Fitting a nanobody to a Roadblock/LAMTOR2 domain

The site on this Roadblock/LAMTOR2 domain-containing protein, from unclassified Theionarchaea, posed a problem of mixed chemistry. Its largely helical surface set leucines and phenylalanines beside glutamates and an arginine, and covering such a surface means weighing the reward for burying hydrocarbon against the cost of stripping water from charges.

Target sequence: MDLEEVNQTLNELRESVHGVRGSFLAKKDSVITEDQCSSEYISSTLFFLVDQIRNSSKDVTSLVFQAEDRFTAFVFEDYILGVVSEGSTNVPFLGLLAGRVLREFNGHL

Starting nanobody: QLQLVESGGGLVQAGGSMRLSCAASRNEKLVEAGWHRQAPGKQRELVAKILLALTYVADSVKGRFTISRDNTKNTVYLQMNSLKVEDTAVYYCAATIFEGEYYYWGQGTQVTVSS

Folding the sequences together gives this model.
Amino acid sequence: MDLEEVNQTLNELRESVHGVRGSFLAKKDSVITEDQCSSEYISSTLFFLVDQIRNSSKDVTSLVFQAEDRFTAFVFEDYILGVVSEGSTNVPFLGLLAGRVLREFNGHL
Amino acid sequence: QLQLVESGGGLVQAGGSMRLSCAASRNEKLVEAGWHRQAPGKQRELVAKILLALTYVADSVKGRFTISRDNTKNTVYLQMNSLKVEDTAVYYCAATIFEGEYYYWGQGTQVTVSS
Repeated sequence: MDLEEVNQTLNELRESVHGVRGSFLAKKDSVITEDQCSSEYISSTLFFLVDQIRNSSKDVTSLVFQAEDRFTAFVFEDYILGVVSEGSTNVPFLGLLAGRVLREFNGHL
Repeated sequence: QLQLVESGGGLVQAGGSMRLSCAASRNEKLVEAGWHRQAPGKQRELVAKILLALTYVADSVKGRFTISRDNTKNTVYLQMNSLKVEDTAVYYCAATIFEGEYYYWGQGTQVTVSS
């Protein structure tokens, strides 16, 4: 799986889920790609938080932050898929898609 | 309650093209969708599948078949080009939905390739 395929998957996520404004994919401490989303401060902060939670022997599958927009980080293995969306976005649908996408990335990235 | 509705099958000459379509009966959001086929006397085999922009196409049809998705219509397509007699089979749409972890199947559509 190459970077163009990953980037197009993020583009289609935005087009398939009403209210999604952008997203990014990161692996460990490295941002892989972004779609309509600046991940610079968000990704490093998220990896720090995930590491702290895992160091306490707890697992984490998602983190949700509500500000002007909603930011949801989906976590699987060493991957984080961060999604910026409107408050009206269907979170259960977004979560199902994100989980399937992350499992595919982990198996083929 | 969910039904997958296939369309586009029929008779076609070898070397020809055909496009199959699949949609949920009540326009449910599909998570992962794909096409399987079963020729007489053979096991059902995966032909192609799609999850957003992530696609898989079986080696036996790679370069000839293309799977695609129309997000606005929640419809999945299988474009079949350079058809061969050995592509003759019943083609089944299969998908998982937003709220289910179950795999749903269509009733199948016959594709017959004549020489």

Nothing was measured in a lab: every structure and every effect below was computed. Residues are numbered sequentially along each chain, without an antibody numbering scheme, and each design was made from the best design so far.

1. If I had to sum up K29R with T96L in a word, the prediction would be "better". In CDR3, T96 had hydrogen-bonded to target R100, whereas leucine lay against target F93 and L96, a natural hydrophobic match. In CDR1, R29 pressed on target S16, which lysine had only grazed, and framework R69 gained a salt bridge to target E12. Either mutation could have been responsible, and both were kept.

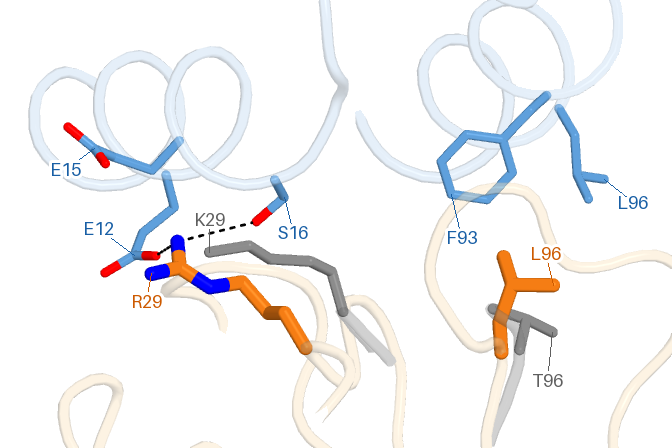
T96L and K29R near target E12, E15, S16, F93 and L96, with the old binder laid onto the new pose, old side chains gray, new ones orange and target residues blue. In every panel, a dashed line is a polar contact in that particular model; only those that persist from model to model count as bonds in the text.

2. Consider E99D with Y103D, which left predicted binding about the same. In CDR3, D99 formed a hydrogen bond to target N90, which E99 had hardly reached. Binder position 103 exchanged a hydrogen bond and packing with target R100 for a salt bridge. Gains and losses may have cancelled, and the pair was set aside.

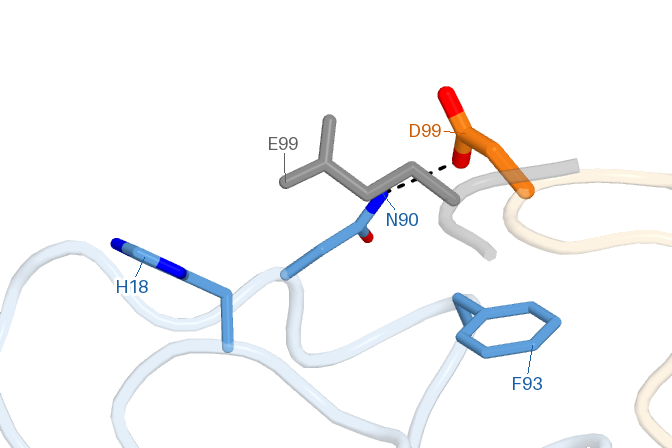
E99D with target H18, N90 and F93.

3. Here was the call for E32D with L54M: predicted binding was up. In CDR2, M54 retained leucine's contacts with target M1, T9, E104 and F105 and also reached E5 and V101. In CDR1, the shorter D32 lost a salt bridge to target R100. The long, flexible methionine plausibly outweighed that loss, though neither mutation was tested alone. Both were carried forward.

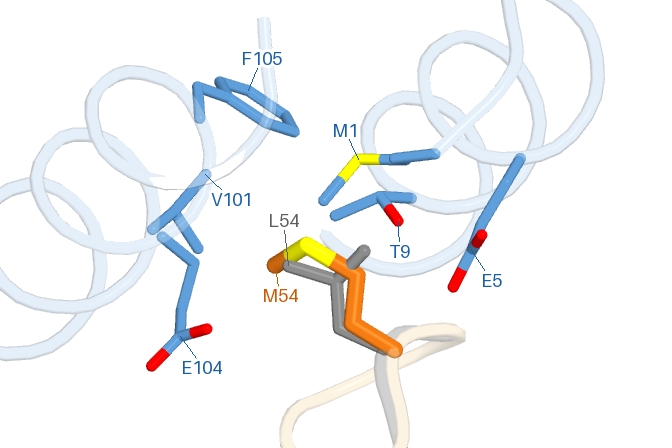
L54M with target M1, E5, T9, V101, E104 and F105.

4. The likely effect of M54W with G100W was that modelled binding got far weaker. W54 reached target H108 but gave up E5, T9, V101 and F105, and binder A53 came away from target T9. In CDR3, W100 only skimmed the target, as glycine had. This suggested that a rigid indole fitted poorly at position 54. Neither mutation was kept.

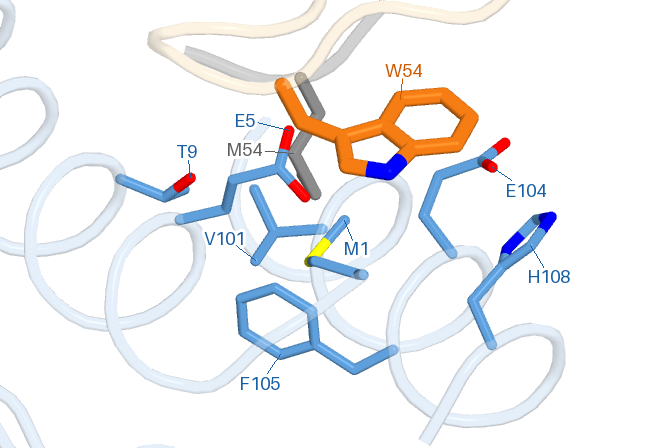
M54W with target M1, E5, T9, V101, E104, F105 and H108.

5. F98Q with E99D rendered the binder more potent in the prediction. F98 had rested on target S16, H18 and F93; glutamine stayed against S16 and F93 and added a hydrogen bond to the S16 backbone. An amide can satisfy a backbone group as a phenyl ring cannot, which may have helped. D99 preserved the hydrogen bond that E99 by then made to target N90, and framework N71 gained one to target E12. This became the best design so far.

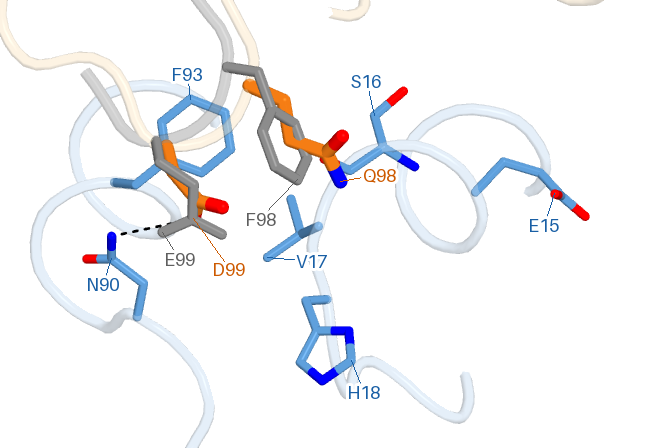
F98Q and E99D with target E15, S16, V17, H18, N90 and F93.

6. Incorporating L96F with Y103S was predicted to reduce affinity sharply. Binder F96 touched target F93 but no longer target L96, while the small S103 lost tyrosine's hydrogen bond and packing with target R100. Binder R29 and Q98 also lost their hydrogen bonds to the target backbone, so the disturbance seemed to spread. The pair was dropped.

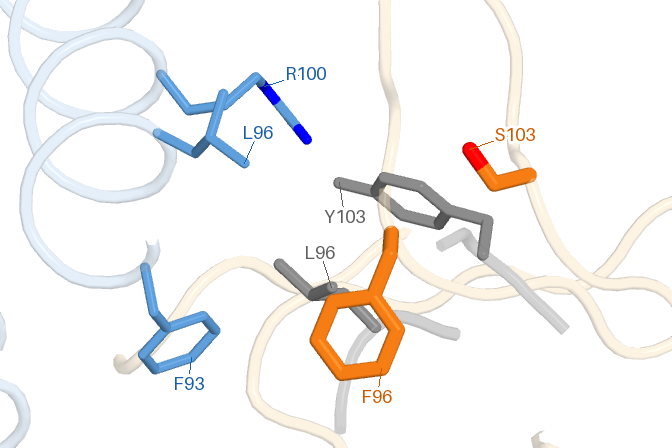
L96F and Y103S with target F93, L96 and R100.

7. In a word, the forecast for Q98L with D99S was "worse". L98 retained contact with target F93 but lost S16, including the backbone hydrogen bond, and S99 let go of target N90. Removing both polar links from this stretch of CDR3 probably explained the decline, and neither mutation was retained.

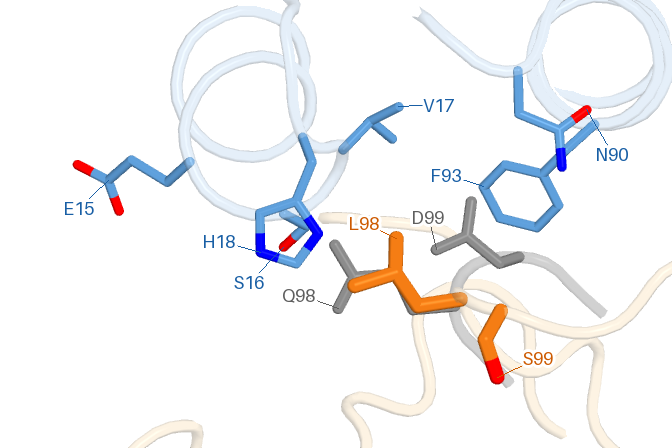
Q98L and D99S with target E15, S16, V17, H18, N90 and F93.

8. Consider L52Q with M54V, which greatly worsened predicted binding. In CDR2, L52 had nestled among target T9, E12, L13 and L97, close to the broad patch covered by binder M54. The mutant could not be placed reliably on the target, so its contacts were unknown. A polar amide and a shorter side chain may have undermined this hydrophobic anchor. The design was discarded.

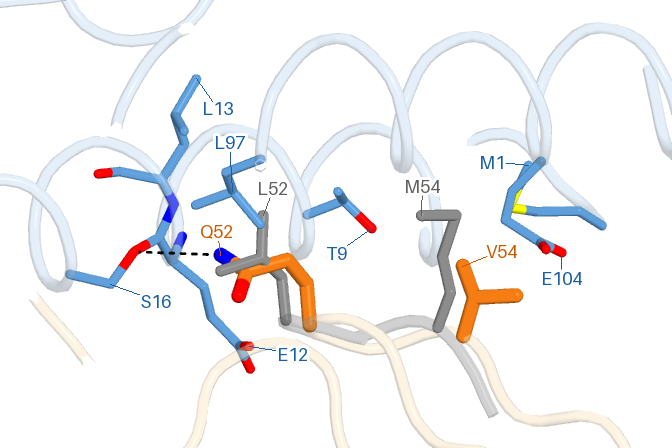
L52Q and M54V with target M1, T9, E12, L13, S16, L97 and E104.

9. The call for K49H with A53T was that computed binding stayed flat. In CDR2, A53 had sat against target Q8 and T9; threonine hydrogen-bonded to T9 and leaned on E12. Histidine, however, forfeited the salt bridge from binder K49 to target E104. One change may have offset the other, and neither was adopted.

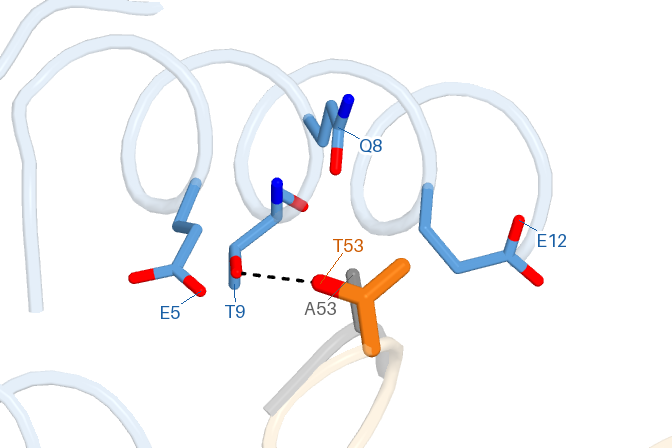
A53T with target E5, Q8, T9 and E12.

10. The expected effect of Q98L with D99Y was neither stronger nor weaker binding. The hydrogen bonds to target S16 and N90 disappeared, but Y99 bonded to the backbone of target H18 and lay against N90 and F93. Tyrosine apparently compensated where the serine of design 7 had not. The best design so far stayed unchanged.

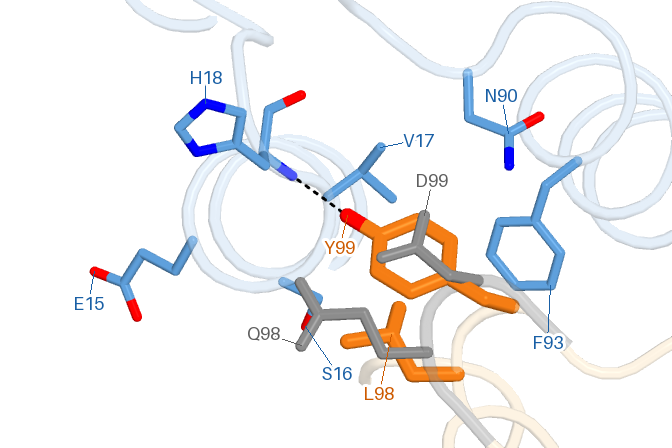
Q98L and D99Y with target E15, S16, V17, H18, N90 and F93.

11. G100E with E101L rendered the nanobody a stronger predicted binder. In CDR3, E101 had merely brushed target L96, whereas leucine settled onto target P92 and F93, whose rings suit a nonpolar partner. Binder E100 stayed as marginal to the interface as glycine had been. The contacts pointed to the leucine without proving its role, and both mutations were kept.

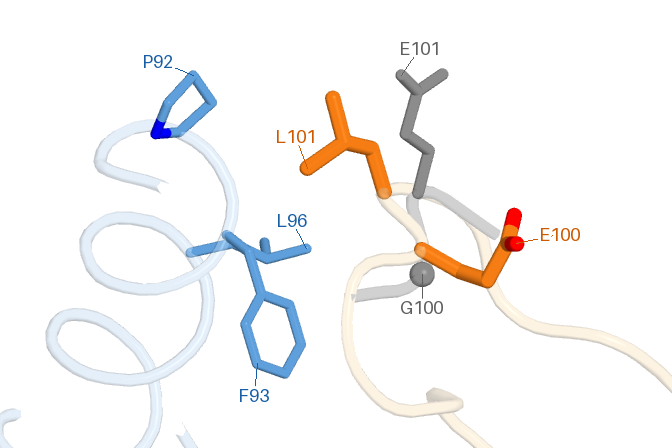
E101L and G100E with target P92, F93 and L96.

12. Incorporating L96D was predicted to cut affinity severely. Aspartate gained a salt bridge to target R100 but abandoned target F93 and L96, and binder D99 and Y103 lost their hydrogen bonds to target N90 and R100. This lone mutation showed that binder position 96 mattered, probably because an ion pair could not repay the lost hydrophobic burial. Leucine stayed.

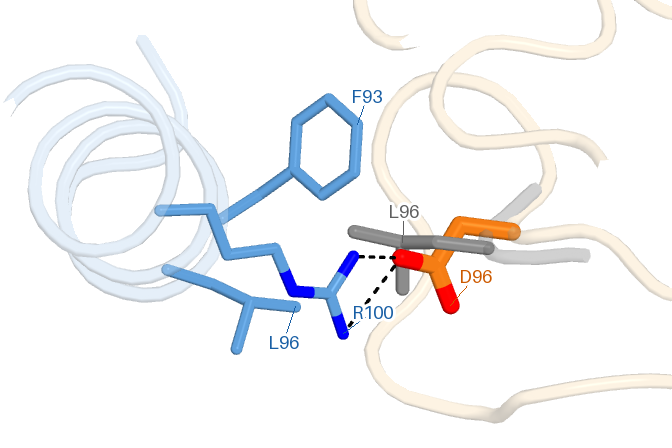
L96D with target F93, L96 and R100.

13. Summed up in a word, the prediction for L30I with D99Y was "neutral". Neither side chain at CDR1 position 30 engaged the target consistently. Y99 again replaced the hydrogen bond to target N90 with one to the H18 backbone and rested on N90 and F93, seemingly an even exchange. The pair was not kept.

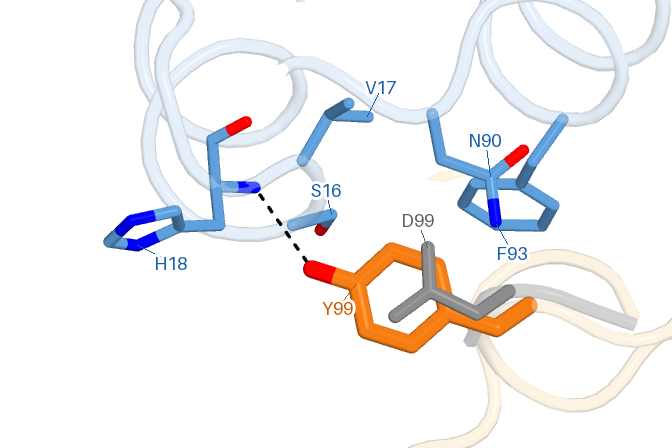
D99Y with target S16, V17, H18, N90 and F93.

14. Consider D99Y with L101D, which weakened modelled binding. Y99 made the same exchange as before, but D101 lost leucine's hold on target P92 and F93. Since D99Y had appeared in two neutral designs, a charge in place of that hydrophobic contact was the likelier cause. Both mutations were rejected.

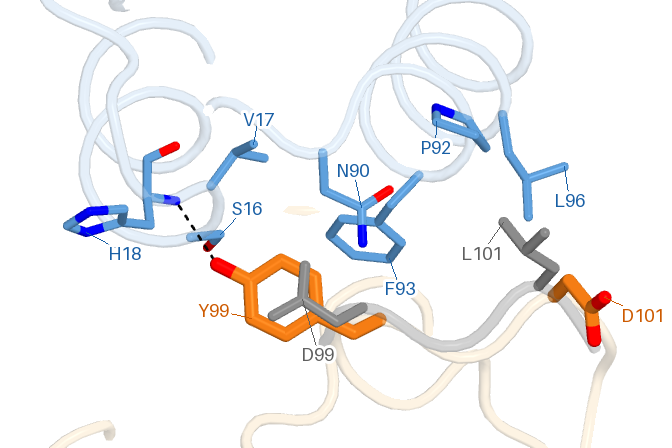
D99Y and L101D with target S16, V17, H18, N90, P92, F93 and L96.

15. Here was the call for R29K with L51M: predicted binding was far down. K29 stayed on target S16 and formed a salt bridge to E12, but lost arginine's packing and backbone hydrogen bond at E15. In CDR2, M51 held target R100 and V101 but not E104, and neighboring L52 slipped off target L97. Either loop could have accounted for the damage, and the design was dropped.

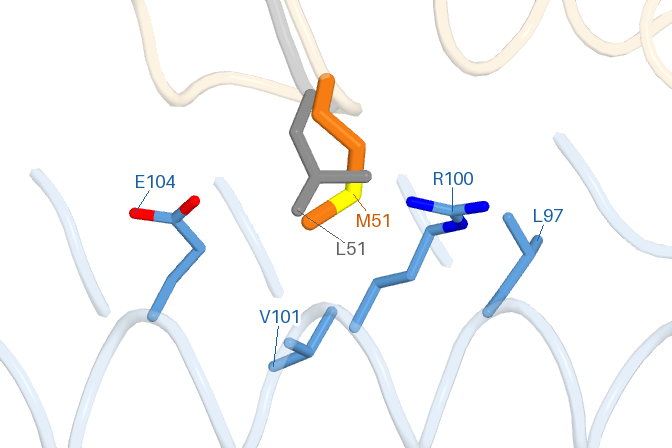
L51M with target L97, R100, V101 and E104.

16. The likely effect of Y103D was that computed binding got stronger. Aspartate replaced tyrosine's hydrogen bond and packing at target R100 with a salt bridge, and binder L96 gained contact with that arginine. Unlike L96D, this mutation paired the charge while leaving the leucine in place, a plausible reason for the gain. It had been neutral alongside E99D in design 2, so its value seemed to depend on the surrounding sequence. It was kept.

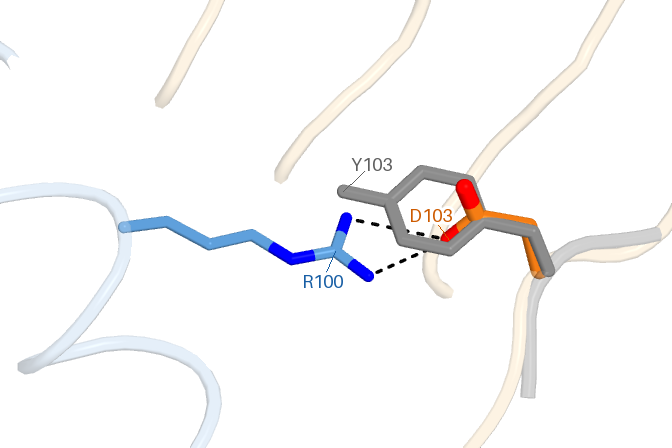
Y103D with target R100.

Design 16 was the best overall, carrying K29R, E32D, L54M, T96L, F98Q, E99D, G100E, E101L and Y103D. It was predicted to bind far better than the starting nanobody, and its interface was modelled with confidence.

Final nanobody: QLQLVESGGGLVQAGGSMRLSCAASRNERLVDAGWHRQAPGKQRELVAKILLAMTYVADSVKGRFTISRDNTKNTVYLQMNSLKVEDTAVYYCAALIQDELYDYWGQGTQVTVSS

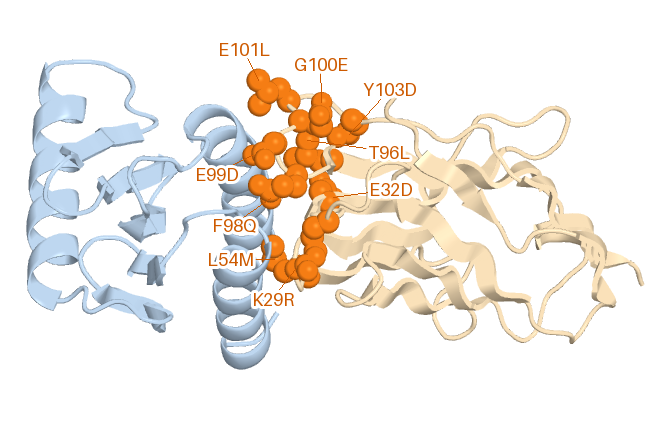
The whole final complex, with the target pale blue, the binder pale orange and side chains that differ from the start as orange spheres.

For this target, the predictions favored two hydrophobic anchors. In CDR2, L51, L52 and M54 covered the surface around target T9, L13, L97, V101 and F105. In CDR3, leucines at 96 and 101 covered target P92, F93 and L96.

Around those anchors, they favored matched polar partners. Binder R29 engaged target E12, E15 and S16, framework R69 and N71 also met target E12, and binder K49 paired with target E104. Target R100 took salt bridges from binder D103 and, in the final model, D32. Glutamine was favored at binder position 98, although its backbone hydrogen bond was absent from the final model. Position 99 accepted aspartate or tyrosine, each with a hydrogen bond to a target loop.

The predictions argued most directly against aspartate at binder position 96. On the less certain evidence of paired mutations, they also disfavored tryptophan or valine at 54, glutamine at 52, serine at 99, aspartate at 101, L96F with Y103S, and R29K with L51M.